The target is small ribosomal subunit protein bS6 from Spirochaetaceae: MRTYEAACVFKAEEEKYQASREEVLKVLKELGAESIKEHDMAVRTLAYQIEGELQAHYLVFEFKMDPASAHQIEDRVKYFDDLLRILVTRQDD

The starting antibody Fv, with its heavy (H:) and light (L:) chains each numbered sequentially and target residues left unprefixed, is: VH: EVQLVESGGGLVQPGGSLRLSCAASGFTLDIYDIHWVRQAPGKGLEWVAGIYVGSGFTYYADSVKGRFTISADTSKNTAYLQMNSLRAEDTAVYYCARDQGEYFSIFEYWGQGTLVTVSS VL: DIQMTQSPSSLSASVGDRVTITCRASQFDISGDAAWYQQKPGKAPKLLIYGASKLASGVPSRFSGSGSGTDFTLTISSLQPEDFATYYCQQSFFFRATFGQGTKVEIK

Predicted complex (target, then binder):
């Protein structure tokens, strides 16, 4: 078990944000994430309009997970339409 | 008027510790990112660390991760940089900066800087 | 991490000259934003341009920014005596900031 951060960039519209946040959280739990913390980084302006979005809701999940499972996170969420970007990083190394 | 005032710089030996303070006025820290940016003598700018005070989330440059800790005390409207295991390459002027508020990590407001010298 | 490469590292120019400084990021990022800063000796940096092309408050209109993706440009249309300084580009990657190495603009 290692400590990870998943930095997520969601669509800013509140209903889409909440739904896609729940979808990512579900994937984290299915992959065995423990001690999940959420850091709400607020709505921010994007440097470019991407997929019609001028703003995005940034959120960081902090959790413990087995490294092999953590490697699967990005692939498991890559088709979520309301998740614009994700970056998973290991924090304890 | 937005102001940031750094303090706590000085001379320290390698392996030592130092805590920098960034006193904010003209705004409250609670919804802004506060950052530390350093500049070694005669060199360019290097971002060091940031905190989003609203969530308490902290983030660091690889060069200082594990040695430096950024924090904030909203009751004092002050951010801090705890620097441990200091090395000669940490010698720099350390600036406190607040982001622009619209985009991530765009530094509209800067303090005057405080000099940290790491030397035996 | 994103690497920022600034060009040139220094230049000499005269009052009234048009000056162009370029900056390249090693990778594109949707969450990134491009900014330009001016710094004079013994002073903190001053924000000039953010959002690639937006002029910061109180900055003269002779300063302009352009570019997108990985390539960005700062232009000074008619250099003034107070513009002799060092200029830094900067981009964020998620929450992290990365500065270019700086461009020193000197009097010819």
């Amino acid at each position: 078990m290692r400590t990870y951060e998943a930095a997520c960039v969601f669509k800013a519209e509140e209903e889409k944000y909440q739904a896609s946040r729940e979808e990512v959280l579900k994937v984290l739990k299915e992959l065995g994430a423990e001690s999940i913390k959420e850091h709400d980084m607020a709505v921010r302006t994007l440097a470019y309009q991407i997929e019609g979005e001028l703003q995005a809701h940034y959120l960081v999940f902090e959790f413990k997970m087995d490294p092999a499972s953590a490697h699967q996170i990005e692939d498991r969420v890559k088709y979520f339409d309301d998740l614009l970007r994700i970056l998973v990083t290991r924090q304890d190394d | 008027e937005v102001q940031l005032v750094e303090s706590g710089g000085g001379l320290v030996q390698p392996g030592g510790s130092l805590r920098l303070s960034c006193a904010a006025s003209g705004f409250t820290l609670d919804i802004y990112d506060i950052h530390w940016v350093r500049q070694a003598p005669g060199k360019g700018l290097e971002w060091v660390a940031g905190i989003y005070v609203g969530s308490g989330f902290t983030y660091y440059a690889d060069s200082v991760k594990g040695r430096f800790t950024i924090s904030a005390d909203t009751s004092k409207n002050t951010a801090y940089l705890q620097m441990n295991s200091l090395r000669a390459e940490d010698t720099a002027v350390y600036y406190c900066a607040r982001d622009q508020g619209e985009y991530f990590s765009i530094f509209e407001y800067w303090g005057q800087g405080t000099l940290v010298t790491v030397s035996s | 991490d994103i690497q920022m490469t600034q060009s040139p590292s220094s230049l000499s120019a005269s009052v009234g000259d048009r000056v162009t400084i370029t900056c390249r990021a090693s990778q594109f990022d949707i969450s990134g934003d491009a900014a330009w800063y001016q710094q004079k000796p013994g002073k903190a940096p001053k924000l000039l341009i953010y959002g690639a092309s937006k002029l910061a408050s109180g900055v003269p209109s002779r300063f302009s920014g352009s570019g997108s993706g990985t390539d960005f440009t700062l232009t000074i249309s008619s250099l003034q005596p107070e513009d002799f300084a060092t200029y830094y580009c900067q981009q964020s990657f998620f929450f992290r900031a990365t500065f270019g190495q700086g461009t020193k603009v000197e009097i010819k």

All structures here are computer models, and every binding outcome is a prediction drawn from them.

## Mutant 1

What happens on changing H:glutamate 102 to aspartate and L:phenylalanine 93 to aspartate? The pair is expected to hurt binding badly. The binder shifts, and H:Asp102 trades a backbone hydrogen bond with Thr45 for bonds to Ala47 and Tyr58. L:Asp93 still meets Leu87, but a charge against that hydrophobic side chain may be costly. The starting design remains the parent sequence.

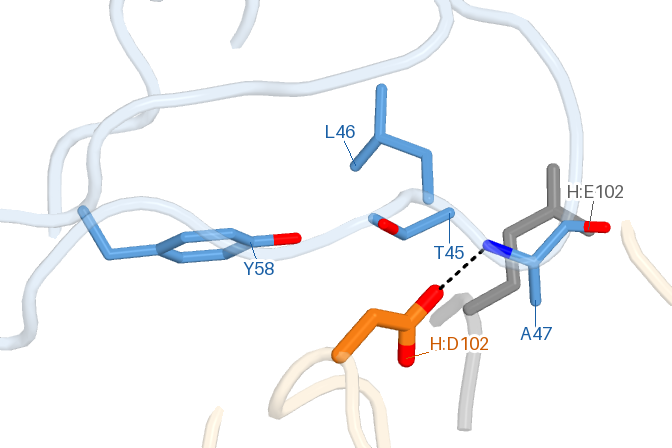
H:Glu102 to aspartate near Thr45, Ala47 and Tyr58, with the old binder laid onto the new pose (old side chain gray, new orange, target blue). In every panel, a dashed line is a polar contact in that particular model; the text goes by what most predictions agree on, which may be fewer bonds.

## Mutant 2

How do H:serine 55 to tyrosine and L:glycine 32 to aspartate fare? They are expected to hurt severely. H:Ser55 rested against His39 and L:Gly32 grazed Ala47, whereas the mutant cannot be placed reliably on the target. Either larger side chain might crowd the interface, but there are no dependable contacts to check.

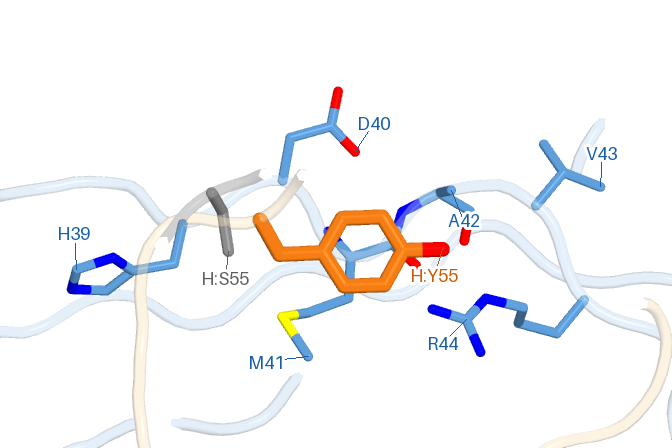
H:Ser55 to tyrosine near His39, Asp40 and Met41, with the mutant laid onto the earlier pose.

## Mutant 3

What about H:tyrosine 52 to tryptophan with H:tyrosine 103 to alanine? A large loss of binding is expected. The binder shifts, and H:Trp52 lies against Arg44 instead of Met41. H:Tyr103 covered Thr45, Leu46 and Ala47, while alanine only brushes Ala47, so lost packing is a plausible contributor.

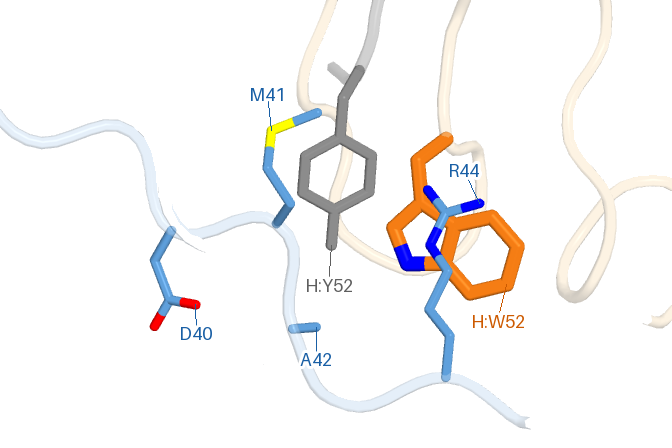
H:Tyr52 to tryptophan beside Met41 and Arg44.

## Mutant 4

What does L:isoleucine 30 to proline do? It is expected to help, and the mutant becomes the parent sequence. Both residues pack against Ile50 and Arg85, so the contacts do not explain the gain. Proline restricts the backbone and may hold the first light-chain loop in a suitable shape.

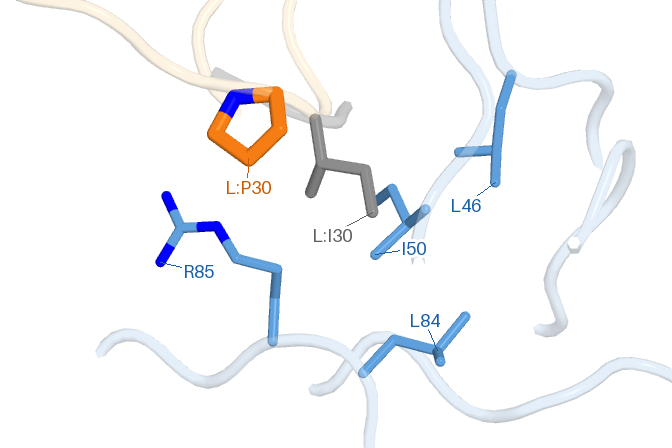
L:Ile30 to proline beside Ile50 and Arg85.

## Mutant 5

What follows from H:aspartate 33 to glycine, H:tyrosine 52 to tryptophan and H:tyrosine 103 to phenylalanine? Together they are expected to hurt. The new rings keep their partners, Met41 for H:Trp52 and Thr45 through Ala47 for H:Phe103. Glycine, however, removes a salt bridge to Arg44, and H:Asp99 loses its bridge too. New backbone hydrogen bonds to Arg44 and His39 apparently do not compensate.

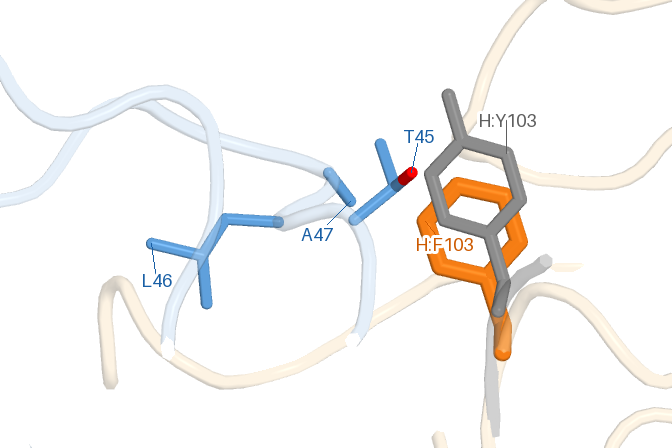
H:Tyr103 to phenylalanine along Thr45, Leu46 and Ala47.

## Mutant 6

How does binding respond to H:phenylalanine 57 to tryptophan, H:phenylalanine 104 to leucine and L:phenylalanine 94 to tryptophan? It is expected to suffer. Both tryptophans touch the same residues as before, gaining no partners for their bulk. H:Leu104 keeps Arg44 and Tyr58 but no longer reaches Met41, one possible source of the loss.

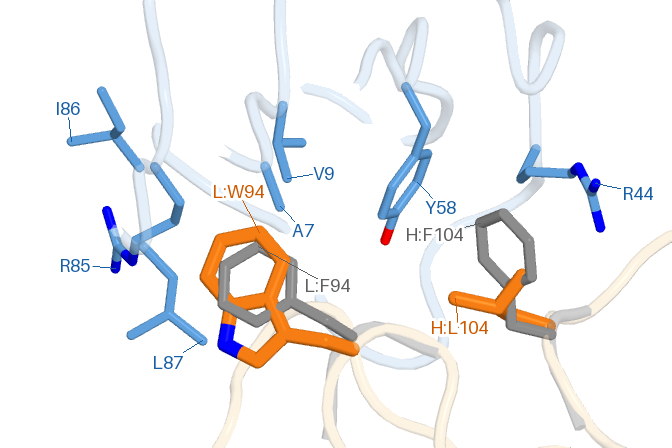
L:Phe94 to tryptophan and H:Phe104 to leucine, with Val9, Arg44, Tyr58 and Leu87.

## Mutant 7

What comes of H:phenylalanine 57 to tyrosine, H:glutamate 102 to aspartate and L:aspartate 33 to asparagine? These changes are expected to help, and all three enter the parent sequence. H:Tyr57 keeps the ring's packing against Glu5, His39, Met41 and Val60 and adds a hydrogen bond to Glu5, a good use for a hydroxyl beside an acid. H:Asp102 retains the backbone bond with Thr45 while shedding its other contacts there. L:Asn33 meets nonpolar Ala47 without the former charge, and L:Ala52 gains contact with Tyr48. No one change can be credited, but H:Asp102, also present in mutant 1, is evidently acceptable here.

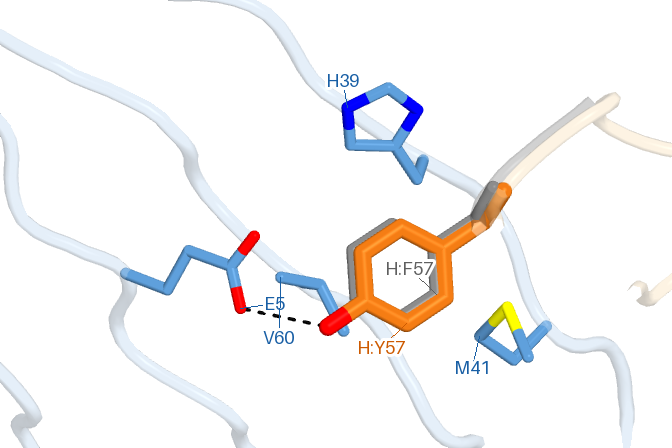
H:Phe57 to tyrosine among Glu5, His39, Met41 and Val60.

## Mutant 8

What is the effect of H:phenylalanine 104 to proline? This change is expected to hurt. Phenylalanine spanned Met41, Arg44 and Tyr58, whereas proline reaches only Arg44. L:Phe95 also loses Ala7 and Val60, suggesting that the large ring supports neighboring packing.

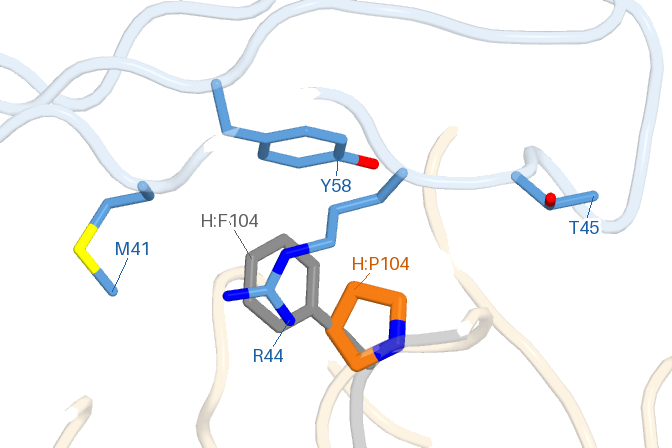
H:Phe104 to proline near Met41, Arg44 and Tyr58.

## Mutant 9

Where do H:tyrosine 52 to aspartate, H:tyrosine 59 to threonine and L:phenylalanine 28 to histidine lead? They are expected to hurt greatly. H:Asp52 stays against Met41 and forms a salt bridge with Arg44, but H:Asp99 loses its own, so the acids may simply compete. H:Thr59 gives up a glancing contact with Met41. Neither residue at L:28 touches the target steadily, though nearby L:Pro30 slips off Ile50.

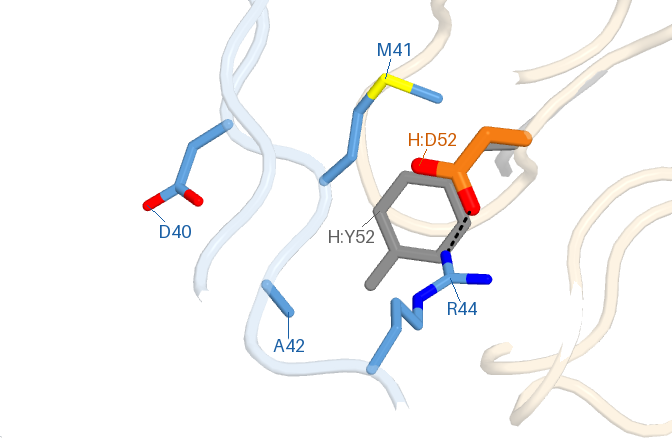
H:Tyr52 to aspartate beside Met41 and Arg44.

## Mutant 10

What if the changes are H:tyrosine 52 to phenylalanine, H:tyrosine 103 to leucine and L:phenylalanine 94 to leucine? Binding is expected to fall sharply. H:Phe52 keeps Met41, but H:Leu103 loses Ala47, and L:Leu94 holds Ala7 and Leu87 while releasing Val9 and Arg85. The salt bridge from H:Asp99 to Arg44 also disappears. Leucine seems to cover too little of these surfaces, although the causes cannot be separated.

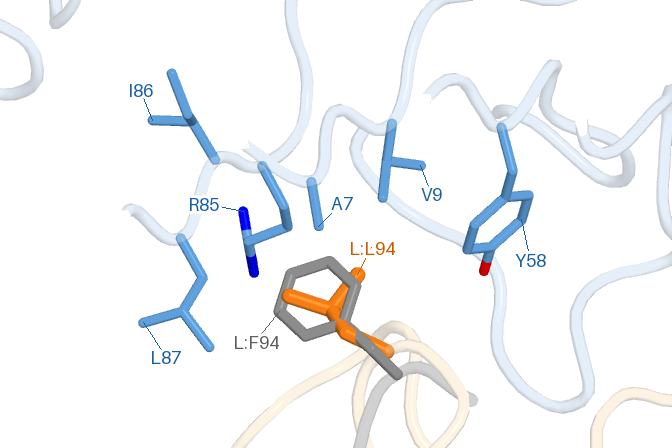
L:Phe94 to leucine among Ala7, Val9, Arg85 and Leu87.

## Mutant 11

How do H:aspartate 99 to glutamate and L:phenylalanine 93 to leucine perform? They are expected to help, and both join the parent sequence. The longer acid keeps the salt bridge with Arg44. L:Leu93 preserves a hydrophobic contact with Leu87, unlike the charged one in mutant 1. Next door, L:Phe94 adds Cys8 and Ile86, perhaps because its smaller neighbor lets it settle closer, though either change could be responsible.

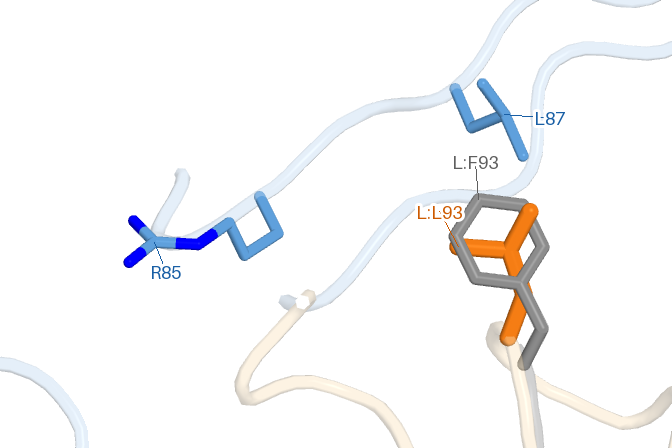
L:Phe93 to leucine near Arg85 and Leu87.

## Mutant 12

What does L:phenylalanine 28 to leucine bring? Weaker binding is expected. In the current parent sequence the ring packs against Tyr48, a contact leucine does not sustain. The loop also loses the L:Asp29 salt bridge to Arg85, the L:Pro30 contact with Ile50 and the L:Ser31 backbone bond to Tyr58. Phenylalanine may therefore help position the whole loop.

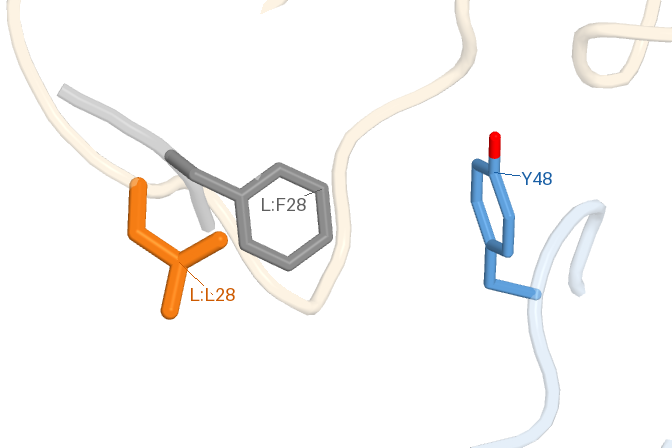
L:Phe28 to leucine near Tyr48.

## Mutant 13

What results from H:tyrosine 52 to asparagine, H:phenylalanine 104 to tyrosine and L:serine 31 to leucine? The combination is expected to hurt substantially. H:Asn52 keeps Met41 but loses Arg44, while H:Tyr104 preserves its packing and adds a hydrogen bond to the Met41 backbone. L:Leu31 exchanges the bond to Tyr58 for contacts with Val9, Ile50 and Arg85. Its bulk may disturb its neighbors, since L:Phe28 leaves Tyr48 and L:Phe94 leaves Cys8 and Tyr58.

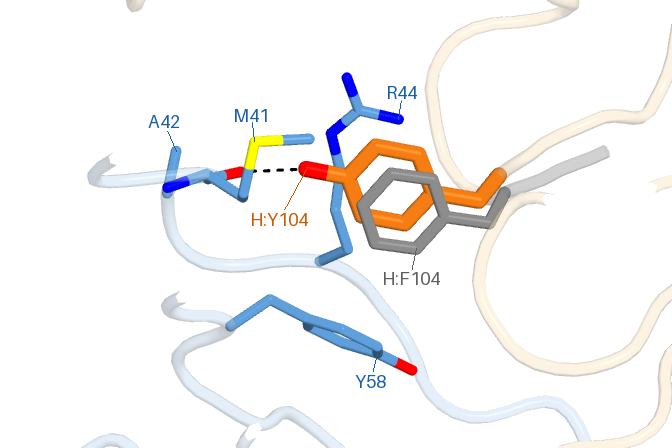
H:Phe104 to tyrosine beside Met41, Arg44 and Tyr58.

## Mutant 14

How does L:phenylalanine 95 to arginine turn out? It is expected to hurt. Phenylalanine filled a largely hydrophobic patch formed by Ala7, Met41, Tyr58 and Val60, which arginine abandons for a salt bridge with Glu5. L:Phe94 picks up Met41 and Val60, but L:Asp29, L:Pro30 and L:Ser31 all lose contacts. The charge pair appears a poor exchange for the ring.

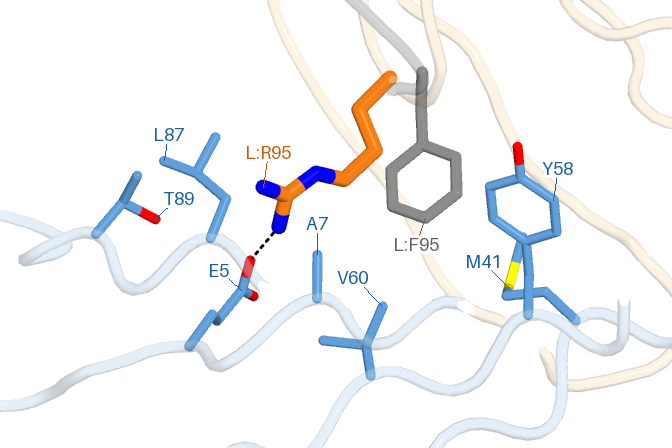
L:Phe95 to arginine among Glu5, Ala7, Met41, Tyr58 and Val60.

## Mutant 15

What happens with H:serine 55 to asparagine? It is expected to make little difference, so the parent sequence keeps serine. Serine only skimmed His39, Asp40 and Met41, while asparagine hydrogen bonds to the Asp40 backbone. That bond may barely repay the displacement of water, and L:Phe95 also loses Tyr58.

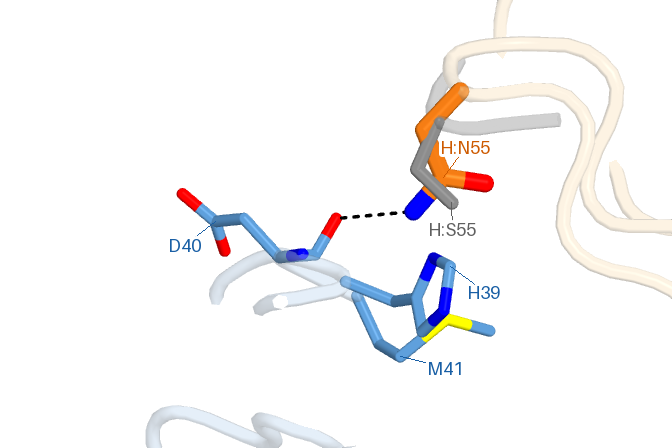
H:Ser55 to asparagine near His39, Asp40 and Met41.

## Mutant 16

What about H:serine 55 to asparagine, H:phenylalanine 104 to proline and L:glycine 51 to aspartate? The set is expected to hurt considerably. H:Asn55 again bonds to Asp40, and H:Pro104 again loses Met41 and Tyr58. L:Asp51 presses a charge against Ala47, which glycine only grazed, and H:Tyr103 loses that residue. Since asparagine alone was neutral and proline alone was harmful, proline probably contributes, perhaps aggravated by the aspartate.

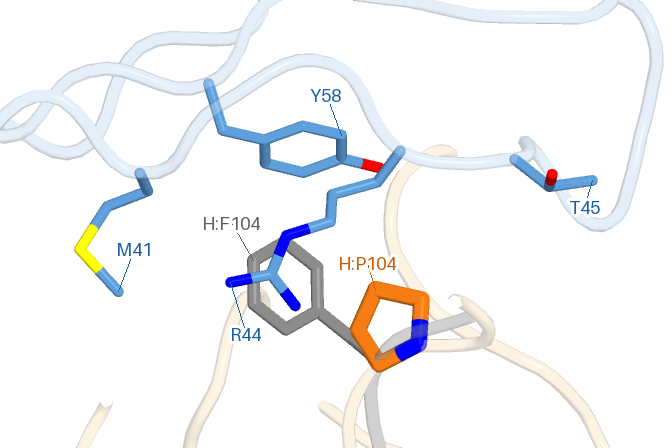
H:Phe104 to proline near Met41, Arg44 and Tyr58.

## What the target wants

The best design is mutant 11, predicted to bind far better than the start. It carries H:Tyr57, H:Glu99, H:Asp102, L:Pro30, L:Asn33 and L:Leu93.

Its sequence is: VH: EVQLVESGGGLVQPGGSLRLSCAASGFTLDIYDIHWVRQAPGKGLEWVAGIYVGSGYTYYADSVKGRFTISADTSKNTAYLQMNSLRAEDTAVYYCAREQGDYFSIFEYWGQGTLVTVSS VL: DIQMTQSPSSLSASVGDRVTITCRASQFDPSGNAAWYQQKPGKAPKLLIYGASKLASGVPSRFSGSGSGTDFTLTISSLQPEDFATYYCQQSLFFRATFGQGTKVEIK

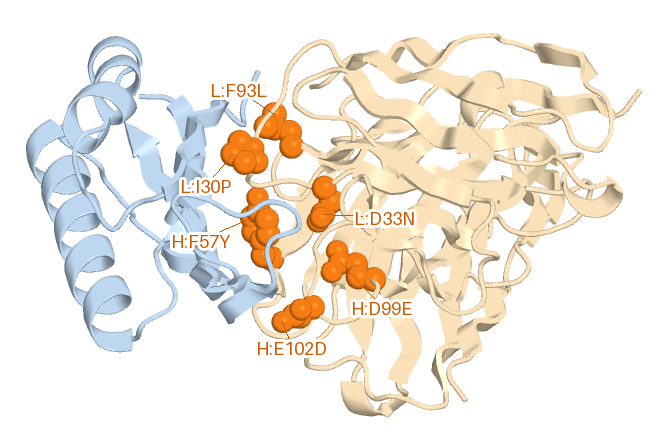
The whole final complex, with the target pale blue, the binder pale orange and side chains that differ from the start as orange spheres.

The predictions favor aromatic rings across the target's strands: L:Phe94 over Ala7, Val9 and Arg85 through Leu87, L:Phe95 and H:Phe104 around Met41 and Tyr58, and H:Tyr57 where it can both pack and bond to Glu5. They favor acids at H:33 and H:99 for Arg44, with H:Tyr52 alongside. Every mutant replacing that tyrosine was predicted to bind worse, though each carried other changes.

Along Thr45 through Ile50, the models favor a backbone hydrogen bond from H:102, rings at H:103 and L:28, and proline at L:30. The best design also has a hydrophobic residue facing Leu87 and a neutral one at L:33 facing Ala47, while H:55 accepts serine or asparagine.

The predictions argue against shrinking the rings at H:104 and L:28 or trading L:Phe95 for a salt bridge. Less certainly, they discourage new charges against Leu87 or Ala47 and added bulk at L:31, L:32 or H:55. An extra polar bond looks most promising when the existing packing survives.